# Substitutions in an antibody against an ABM domain-containing protein

A lone histidine sits on a helix in the binding site of the target, an ABM domain-containing protein. The rest of the site mixes aliphatic side chains with acidic and basic ones.

Target sequence: MSEQIRLVILITTLPGRGHEQIAAFERLAPTVRAEEGCLRYDLHQVAGDPDRFVLIEQWAGRQALDAHDAAPHMVEADAANKAFRAGPAEVIRLAADPVA

The binder is an antibody Fv, which starts as: VH: QVQLQQWGAGLLKPSETLSLTCAVYGGSFARKYWSWIRQPPGKGLEWIGEINQFGWANYNPSLKSRVTMSVDTSKNQFSLKVSSVTAADTAVYFCARRKVYYDPLDVWGKGTTVTVSS VL: QSVLTQPPSASGTPGQRVSISCSGSSSNIGSNLVWWYQQLPGTAPKLLIFDNNERPSGVPDRFSGSKSGTSASLAISGLRSEDEADYYCAAKDNSLNAVVFGTGTKVTVL

The two are predicted to dock like this:
């Protein structure tokens, strides 16, 4: 039985290109949310900075996250996103339980 | 099963550039971190750096000024160059893979012995 | 210079338990998952423990890992002659933005 995995992904776009991140997410999210074991997949724009984003992910376990990372739609999204991203996203793995 | 096959020149003179290549078989090249690690004779492991399929690289700060990594996605290969070598760069060099940013180095090449003459 | 410190050697007789410490800091072990590697003579390192205490498929359950604060430990129970190898801890270091390895521990089976 796998413990749930919670991720925070920090994304920065090239200056003035944040709207492309939003459009790319809107196209991708229905497919990711339909993946087995996807519990949460939500993009937030940083208030006051249109070129910075936080992606919140939650997965039922390691097997689900591994399948997601290998999925063809994620490979395609990464290739397309390179055009407007300032660099690789920062990935933060959270403890399974929120602090009470 | 993912396998890594590595090659390159094993004997160098001081001031030359070390050049190594690693080919990836049996798995996806995309969405991985491709790494180089070295081990001087009788000593421990030293991480050199990693690179993704887009050429975005991250290097060990102590080596950053002399190290360049590159990718050739059409061949599923990644490469290491270390400029201005000295005897201190004599080591076995390994290529390896991390699946994602927080994952371990889970697949390793067999190593290439590089000797820099004195 | 290594950021993670291990004892240079450890030994035991067959059947004994051997523990290997790995001492780091808040920027590496304190904030990140710990990995352990086994390196048999003349071979590449092999992933032995990941995510502090998880074993890859094929690694016997006599290998176990733990983490407390800025330190980690690998335990080998039921020591066998084939366990004679070098062992390395590893983790991401946030301040260096790099993977760091421990100094390595040579385990000898007496």
């Amino acid at each position: 039985m796998s413990e749930q995995i919670r991720l925070v992904i920090l994304i920065t776009t090239l200056p003035g290109r944040g709207h492309e991140q939003i459009a790319a997410f809107e196209r991708l999210a229905p497919t990711v949310r339909a993946e087995e074991g996807c519990l949460r997949y939500d993009l937030h724009q940083v208030a006051g900075d249109p070129d910075r984003f936080v992606l919140i992910e939650q997965w039922a376990g390691r097997q689900a996250l591994d399948a997601h990372d290998a999925a063809p739609h994620m490979v395609e999204a990464d290739a397309a996103n390179k055009a407007f991203r300032a660099g690789p996203a920062e990935v933060i793995r959270l403890a399974a339980d929120p602090v009470a | 099963q993912v396998q890594l096959q590595q090659w390159g020149a094993g004997l160098l003179k001081p001031s030359e550039t070390l050049s190594l290549t690693c080919a990836v078989y049996g798995g996806s090249f995309a969405r991985k971190y491709w790494s180089w690690i070295r081990q001087p004779p009788g000593k421990g492991l030293e991480w050199i750096g990693e690179i993704n399929q887009f050429g975005w690289a991250n290097y060990n700060p102590s080596l950053k000024s002399r190290v360049t990594m590159s990718v050739d996605t059409s061949k599923n290969q990644f490469s290491l160059k270390v400029s201005s070598v000295t005897a201190a760069d004599t080591a076995v060099y390994f290529c390896a893979r991390r699946k994602v940013y927080y994952d371990p180095l889970d697949v390793w090449g067999k190593g290439t012995t590089v000797t820099v003459s004195s | 210079q290594s950021v993670l410190t291990q004892p240079p050697s450890a030994s035991g007789t067959p059947g004994q338990r051997v523990s290997i410490s790995c001492s780091g800091s808040s920027s590496n072990i304190g904030s990140n998952l710990v990995w352990w590697y086994q390196q048999l003579p003349g071979t590449a390192p092999k992933l032995l423990i990941f995510d502090n205490n998880e074993r890859p498929s094929g690694v016997p359950d006599r290998f176990s890992g733990s983490k407390s604060g800025t330190s980690a430990s690998l335990a080998i129970s039921g020591l066998r002659s084939e366990d004679e190898a070098d062992y390395y801890c590893a983790a991401k270091d946030n301040s260096l933005n790099a993977v760091v390895f421990g100094t390595g521990t040579k385990v000898t089976v007496l």

Residues are numbered sequentially along each chain, not by an antibody scheme. All structures and effects on binding are computed, not measured.

In the starting model, heavy-chain Arg31 forms salt bridges with target Asp69 and Asp78, while heavy-chain Phe54 and Trp56 both lie against target Lys82. CDR-H3 meets charged residues and a hydrophobic patch of target Leu7, Leu65 and Val91. Light-chain Asp51 pairs with target Arg62 and Arg93.

## Step 1: Heavy-chain Phe54 to Met

The computed verdict on Phe54 to Met is greatly reduced binding. In CDR-H2, the phenylalanine rests against target Asp78, Ala79 and Lys82. With methionine, the antibody cannot be placed reliably, perhaps because a flexible chain is a poor substitute for a flat, rigid ring. Phe54 stays.

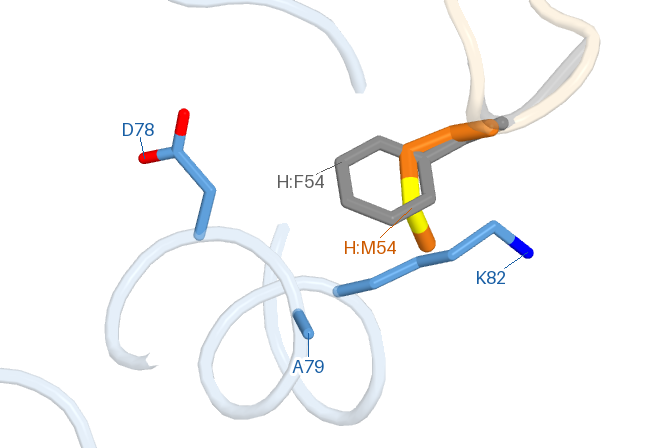
Heavy-chain Phe54 (gray) to Met (orange), overlaid on the earlier pose, with target Asp78, Ala79 and Lys82 in blue. Here and below, any dashes link polar atoms that lie close in one sampled model; a bond that most other predictions lack is treated as absent in the text.

## Step 2: Heavy-chain Lys99 to Arg

If Lys99 to Arg is introduced, the prediction is a large improvement. Either side chain at this CDR-H3 position forms a salt bridge with target Asp66 and sits near the like charge of target Arg62.

The differences lie further along the loop. Heavy-chain Tyr101 gains packing against target Leu7 and Leu65 and a hydrogen bond to target His68. Heavy-chain Val100 eases away from target Asp69, and heavy-chain Tyr102 leaves target Leu7. Arginine's broader charged group may hold the loop in a way that seats Tyr101 better. This variant becomes the best design so far.

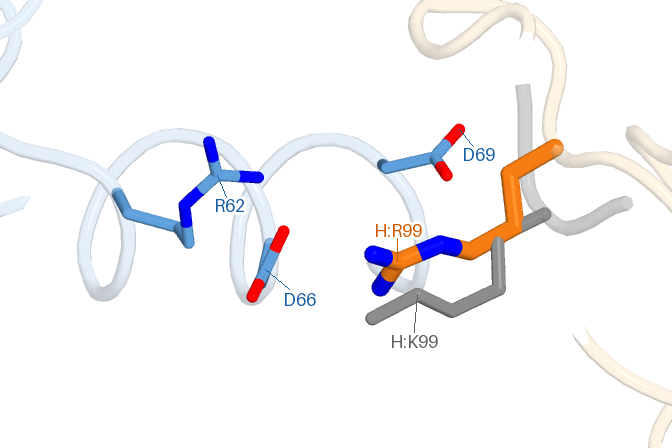
Heavy-chain Lys99 to Arg, with target Arg62, Asp66 and Asp69.

## Step 3: Heavy-chain Tyr101 to Asn

Introducing Tyr101 to Asn is predicted to lower binding sharply. The tyrosine touches target Leu7, Leu65, His68, Asp69 and Val91 and hydrogen-bonds to the histidine. Asparagine keeps only Val91, and is probably too short to span the patch. Heavy-chain Tyr102 picks up target Leu7 and Arg93 without making up the loss, so Tyr101 stays.

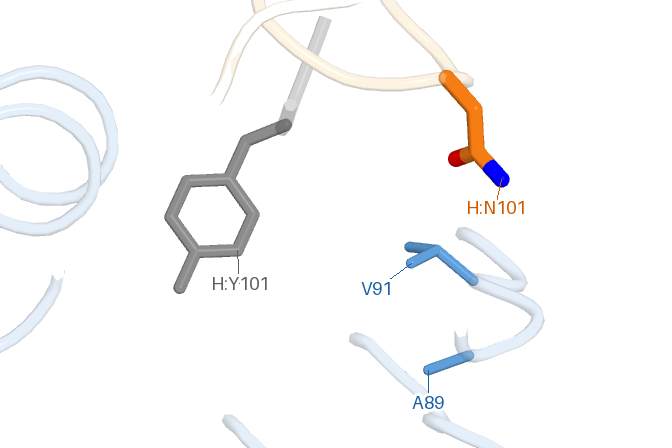
Heavy-chain Tyr101 to Asn, with the earlier binder overlaid on the new pose, beside target Ala89 and Val91.

## Step 4: Heavy-chain Ser28 to Pro

Ser28 to Pro renders the binder less potent in the model. Neither residue makes a lasting target contact from this CDR-H1 position, and a new contact between heavy-chain Tyr102 and target Arg93 does not explain the decline. Proline may restrict the loop's backbone unfavorably. Ser28 is kept.

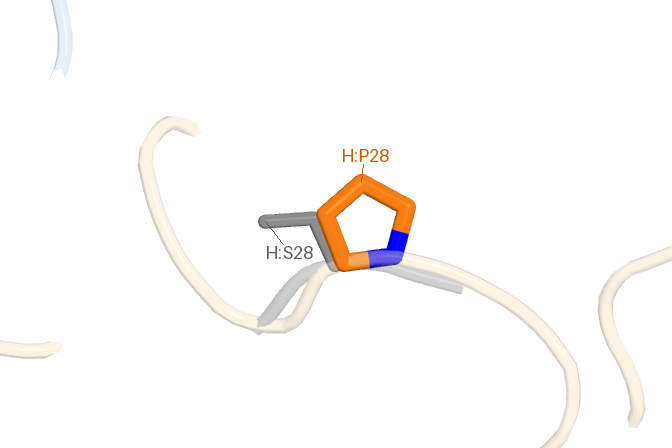
Heavy-chain Ser28 to Pro, with no target residue near enough to draw.

## Step 5: Heavy-chain Tyr33 to Thr

After Tyr33 to Thr, the binder is expected to bind more loosely. This CDR-H1 tyrosine only grazes target Pro88, and threonine makes no steady contact. Yet heavy-chain Tyr101 loses target Leu7, Leu65 and its hydrogen bond to His68, while heavy-chain Tyr102 gains target Leu7 and a hydrogen bond to Asp69. The ring of Tyr33 may therefore help position CDR-H3, and it is retained.

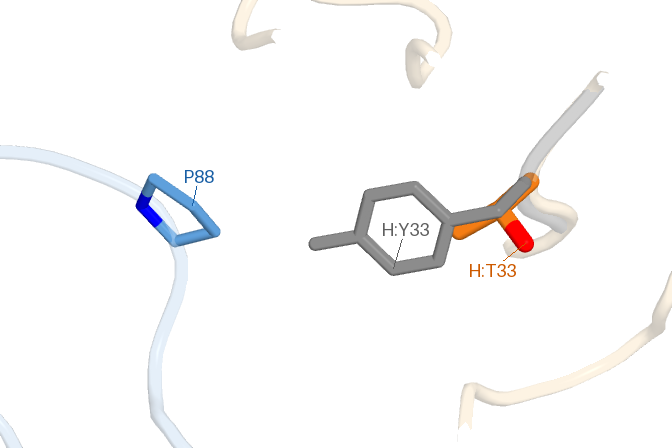
Heavy-chain Tyr33 to Thr, with target Pro88.

## Step 6: Heavy-chain Val100 to Phe

With Val100 to Phe, the modelled association deteriorates severely. The CDR-H3 valine merely brushes target Asp69 and Val91, and the variant has no dependable pose. Light contact need not mean spare room: a ring here may crowd the loop or the target. The substitution is dropped.

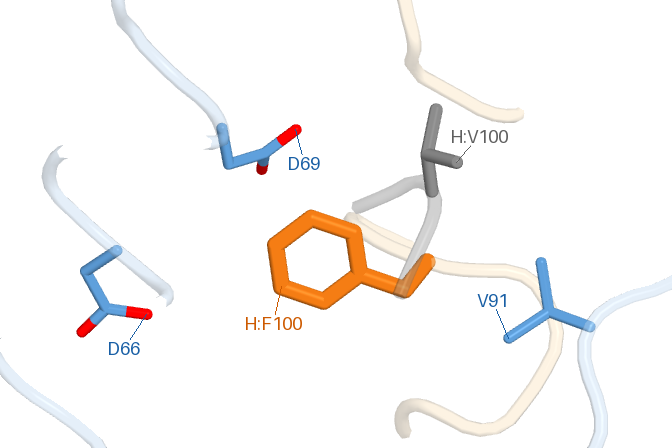
Heavy-chain Val100 to Phe, overlaid on the earlier pose, with target Asp66, Asp69 and Val91.

## Step 7: Heavy-chain Phe54 to Trp

The verdict on Phe54 to Trp is much weaker predicted binding. Phenylalanine's fit against target Asp78, Ala79 and Lys82 gives way to an uncertain placement of the antibody. Aromatic character alone seems insufficient, and the larger indole may not fit against this helix. Phe54 stays.

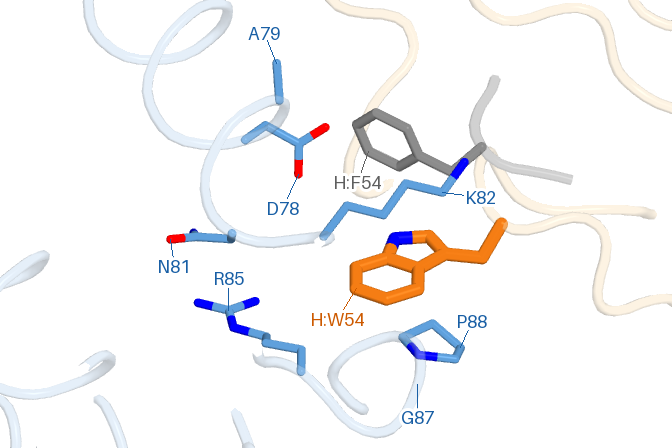
Heavy-chain Phe54 to Trp, with target residues including Asp78, Ala79, Lys82 and Arg85.

## Step 8: Heavy-chain Tyr102 to Arg

If Tyr102 to Arg is introduced, the computed result is severe impairment. In the best design so far, this CDR-H3 tyrosine lies against target Arg62 and Leu65 and hydrogen-bonds to target Asp66. Arginine could in principle pair with that aspartate, but no reliable complex emerges. Repulsion from target Arg62 and Arg93 is one possible cause. Tyr102 is kept.

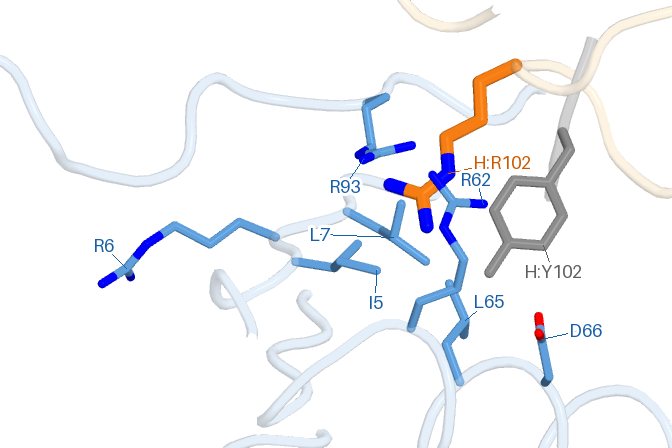
Heavy-chain Tyr102 to Arg, overlaid on the earlier pose, with target residues including Arg62, Leu65, Asp66 and Arg93.

## Step 9: Heavy-chain Phe54 to Leu

Introducing Phe54 to Leu is expected to lower binding. Leucine keeps contact with target Asp78 and Lys82 and adds a backbone hydrogen bond to the lysine, but loses Ala79. Elsewhere, heavy-chain Tyr101 lets go of target His68. The penalty is milder than with methionine or tryptophan, but all three suggest a surface suited to the size and shape of phenylalanine, which remains.

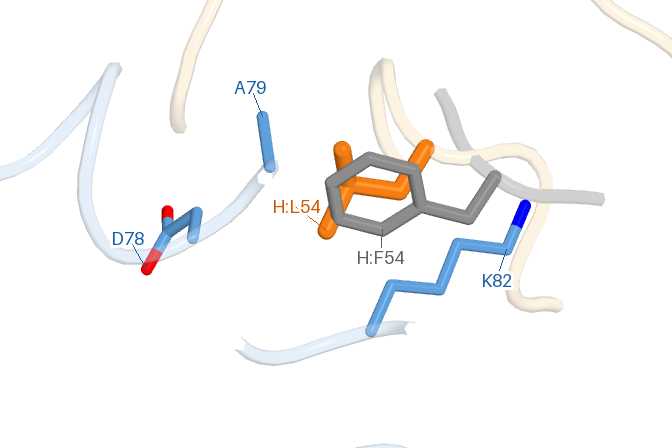
Heavy-chain Phe54 to Leu, with target Asp78, Ala79 and Lys82.

## Step 10: Heavy-chain Val100 to Ile

Val100 to Ile renders the binder more potent in the prediction. Like valine, isoleucine only skims target Asp69 and Val91, so the contacts do not explain the gain. It may fill a little more space while preserving the beta-branching that phenylalanine lacks. Ile100 joins Arg99 in the best design so far.

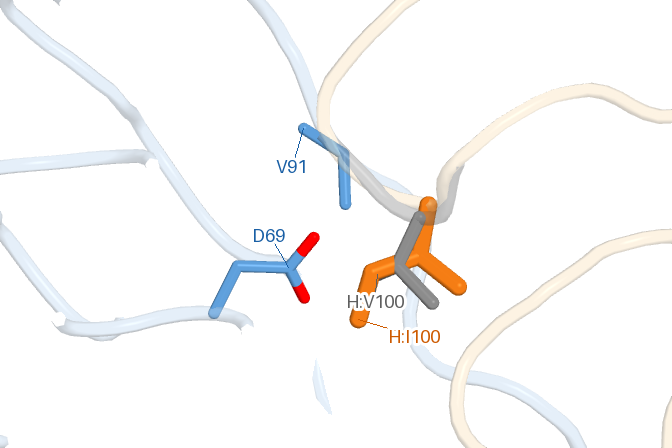
Heavy-chain Val100 to Ile, with target Asp69 and Val91.

## Step 11: Heavy-chain Ile100 to Trp

After Ile100 to Trp, the binder is predicted to bind far more loosely. Isoleucine sits lightly by target Asp69 and Val91, whereas tryptophan leaves the pose unresolved. Together with the phenylalanine result, this suggests that the position cannot accommodate a bulky ring. Ile100 stays.

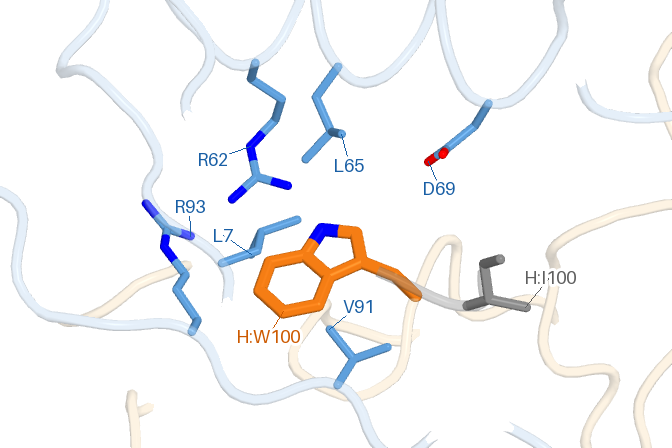
Heavy-chain Ile100 to Trp, with target residues including Leu65, Asp69 and Val91.

## Step 12: Heavy-chain Tyr102 to Asn

With Tyr102 to Asn, the computed association weakens. Tyrosine leans on target Arg62 and hydrogen-bonds to target Asp66. Asparagine instead touches target Val91 and bonds to its backbone. This hold on the strand appears to be worth less than the longer side chain's reach to the helix, so Tyr102 is retained.

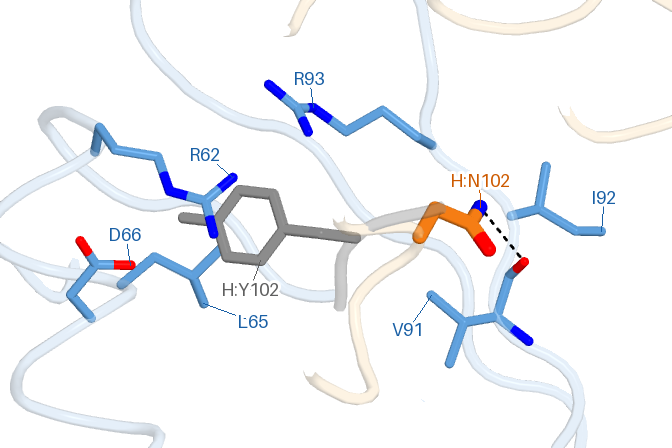
Heavy-chain Tyr102 to Asn, with target residues including Arg62, Asp66 and Val91.

## Step 13: Heavy-chain Tyr101 to Val

The modelled verdict on Tyr101 to Val is a large loss of binding. Valine retains target Val91 but gives up Leu7, Leu65, His68 and Asp69, just as asparagine does. Small polar and small hydrophobic residues fare alike, which points to a need for tyrosine's reach and perhaps its hydrogen bond. Tyr101 stays.

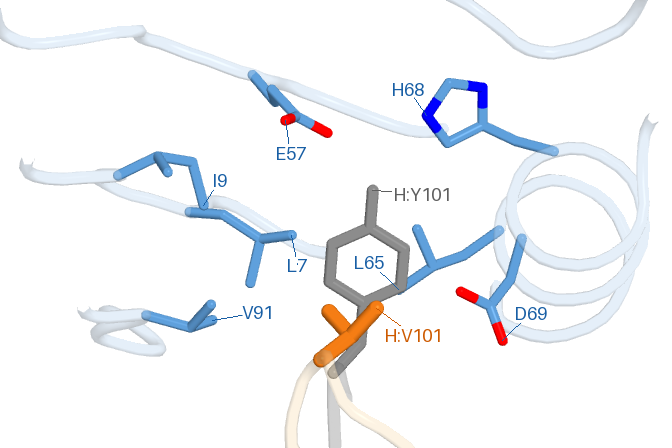
Heavy-chain Tyr101 to Val, with target residues including Leu7, Leu65, His68, Asp69 and Val91.

## Step 14: Heavy-chain Arg31 to Pro

If Arg31 to Pro is introduced, binding is expected to suffer greatly. Besides its salt bridges to target Asp69 and Asp78, this CDR-H1 arginine hydrogen-bonds to the Asp69 backbone and lies along target Met74 and Val75. The proline variant cannot be positioned with confidence. It lacks both the charge and the length, and may also distort the loop. Arg31 is kept.

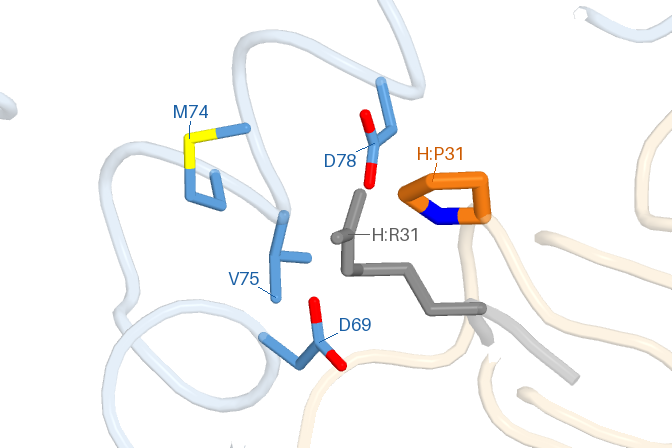
Heavy-chain Arg31 to Pro, with target Asp69, Met74, Val75 and Asp78.

## Step 15: Heavy-chain Pro104 to Asn

Introducing Pro104 to Asn is predicted to raise binding greatly. Neither residue holds a steady target contact from this CDR-H3 position. However, heavy-chain Tyr101 gains a backbone hydrogen bond to target Arg93, and heavy-chain Tyr102 gains a hydrogen bond to target Arg62. Releasing proline's constraint may let both tyrosines settle more favorably. The substitution is carried forward.

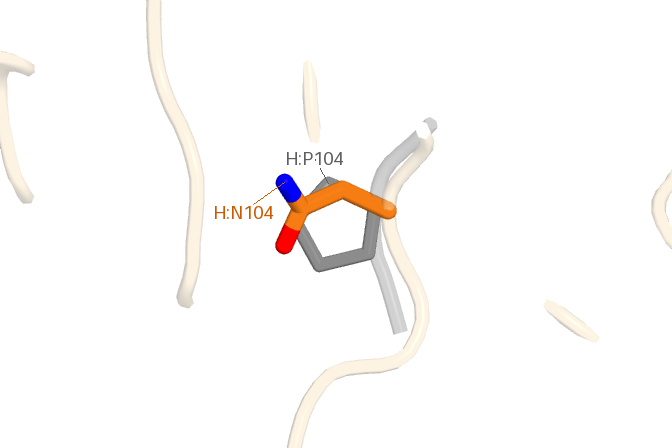
Heavy-chain Pro104 to Asn, with no target residue near enough to draw.

## The resulting design

The best design overall combines heavy-chain Lys99 to Arg, Val100 to Ile and Pro104 to Asn. Its predicted binding is far better than that of the starting design, and its interface is modelled with confidence.

Final sequence: VH: QVQLQQWGAGLLKPSETLSLTCAVYGGSFARKYWSWIRQPPGKGLEWIGEINQFGWANYNPSLKSRVTMSVDTSKNQFSLKVSSVTAADTAVYFCARRRIYYDNLDVWGKGTTVTVSS VL: QSVLTQPPSASGTPGQRVSISCSGSSSNIGSNLVWWYQQLPGTAPKLLIFDNNERPSGVPDRFSGSKSGTSASLAISGLRSEDEADYYCAAKDNSLNAVVFGTGTKVTVL

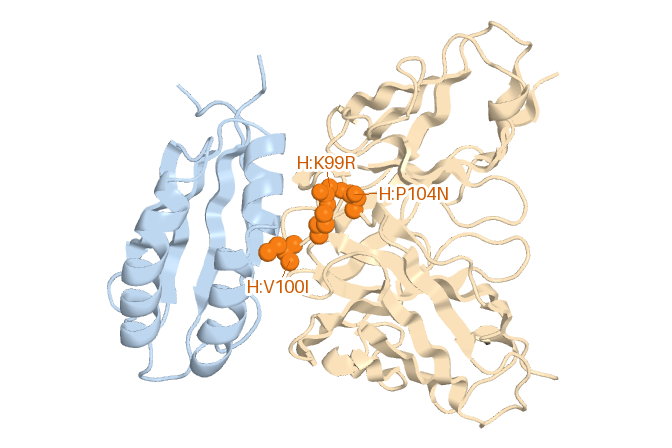
The whole final complex, with the target pale blue, the binder pale orange and the substituted side chains as orange spheres.

## What this target wants from a binder

On the heavy chain, the predictions favor Arg31 to pair with target Asp69 and Asp78, and Arg99 to pair with target Asp66. They favor Tyr101 across the hydrophobic patch to target His68, Tyr102 at target Arg62 and Asp66, and Phe54 against the helix bearing target Ala79. Heavy-chain Trp56 adds packing near target Lys82, while light-chain Leu33, Phe50 and Asp51 engage the target's Arg62 and Arg93 between them, though none of these four is varied here.

Heavy-chain positions with little direct contact matter too. The models prefer isoleucine at 100, tyrosine at 33, and serine at 28 and asparagine at 104 over proline. They disfavor bulky rings at 100, short side chains at 101 or 102, arginine at 102, proline at 31, and methionine, leucine or tryptophan at 54.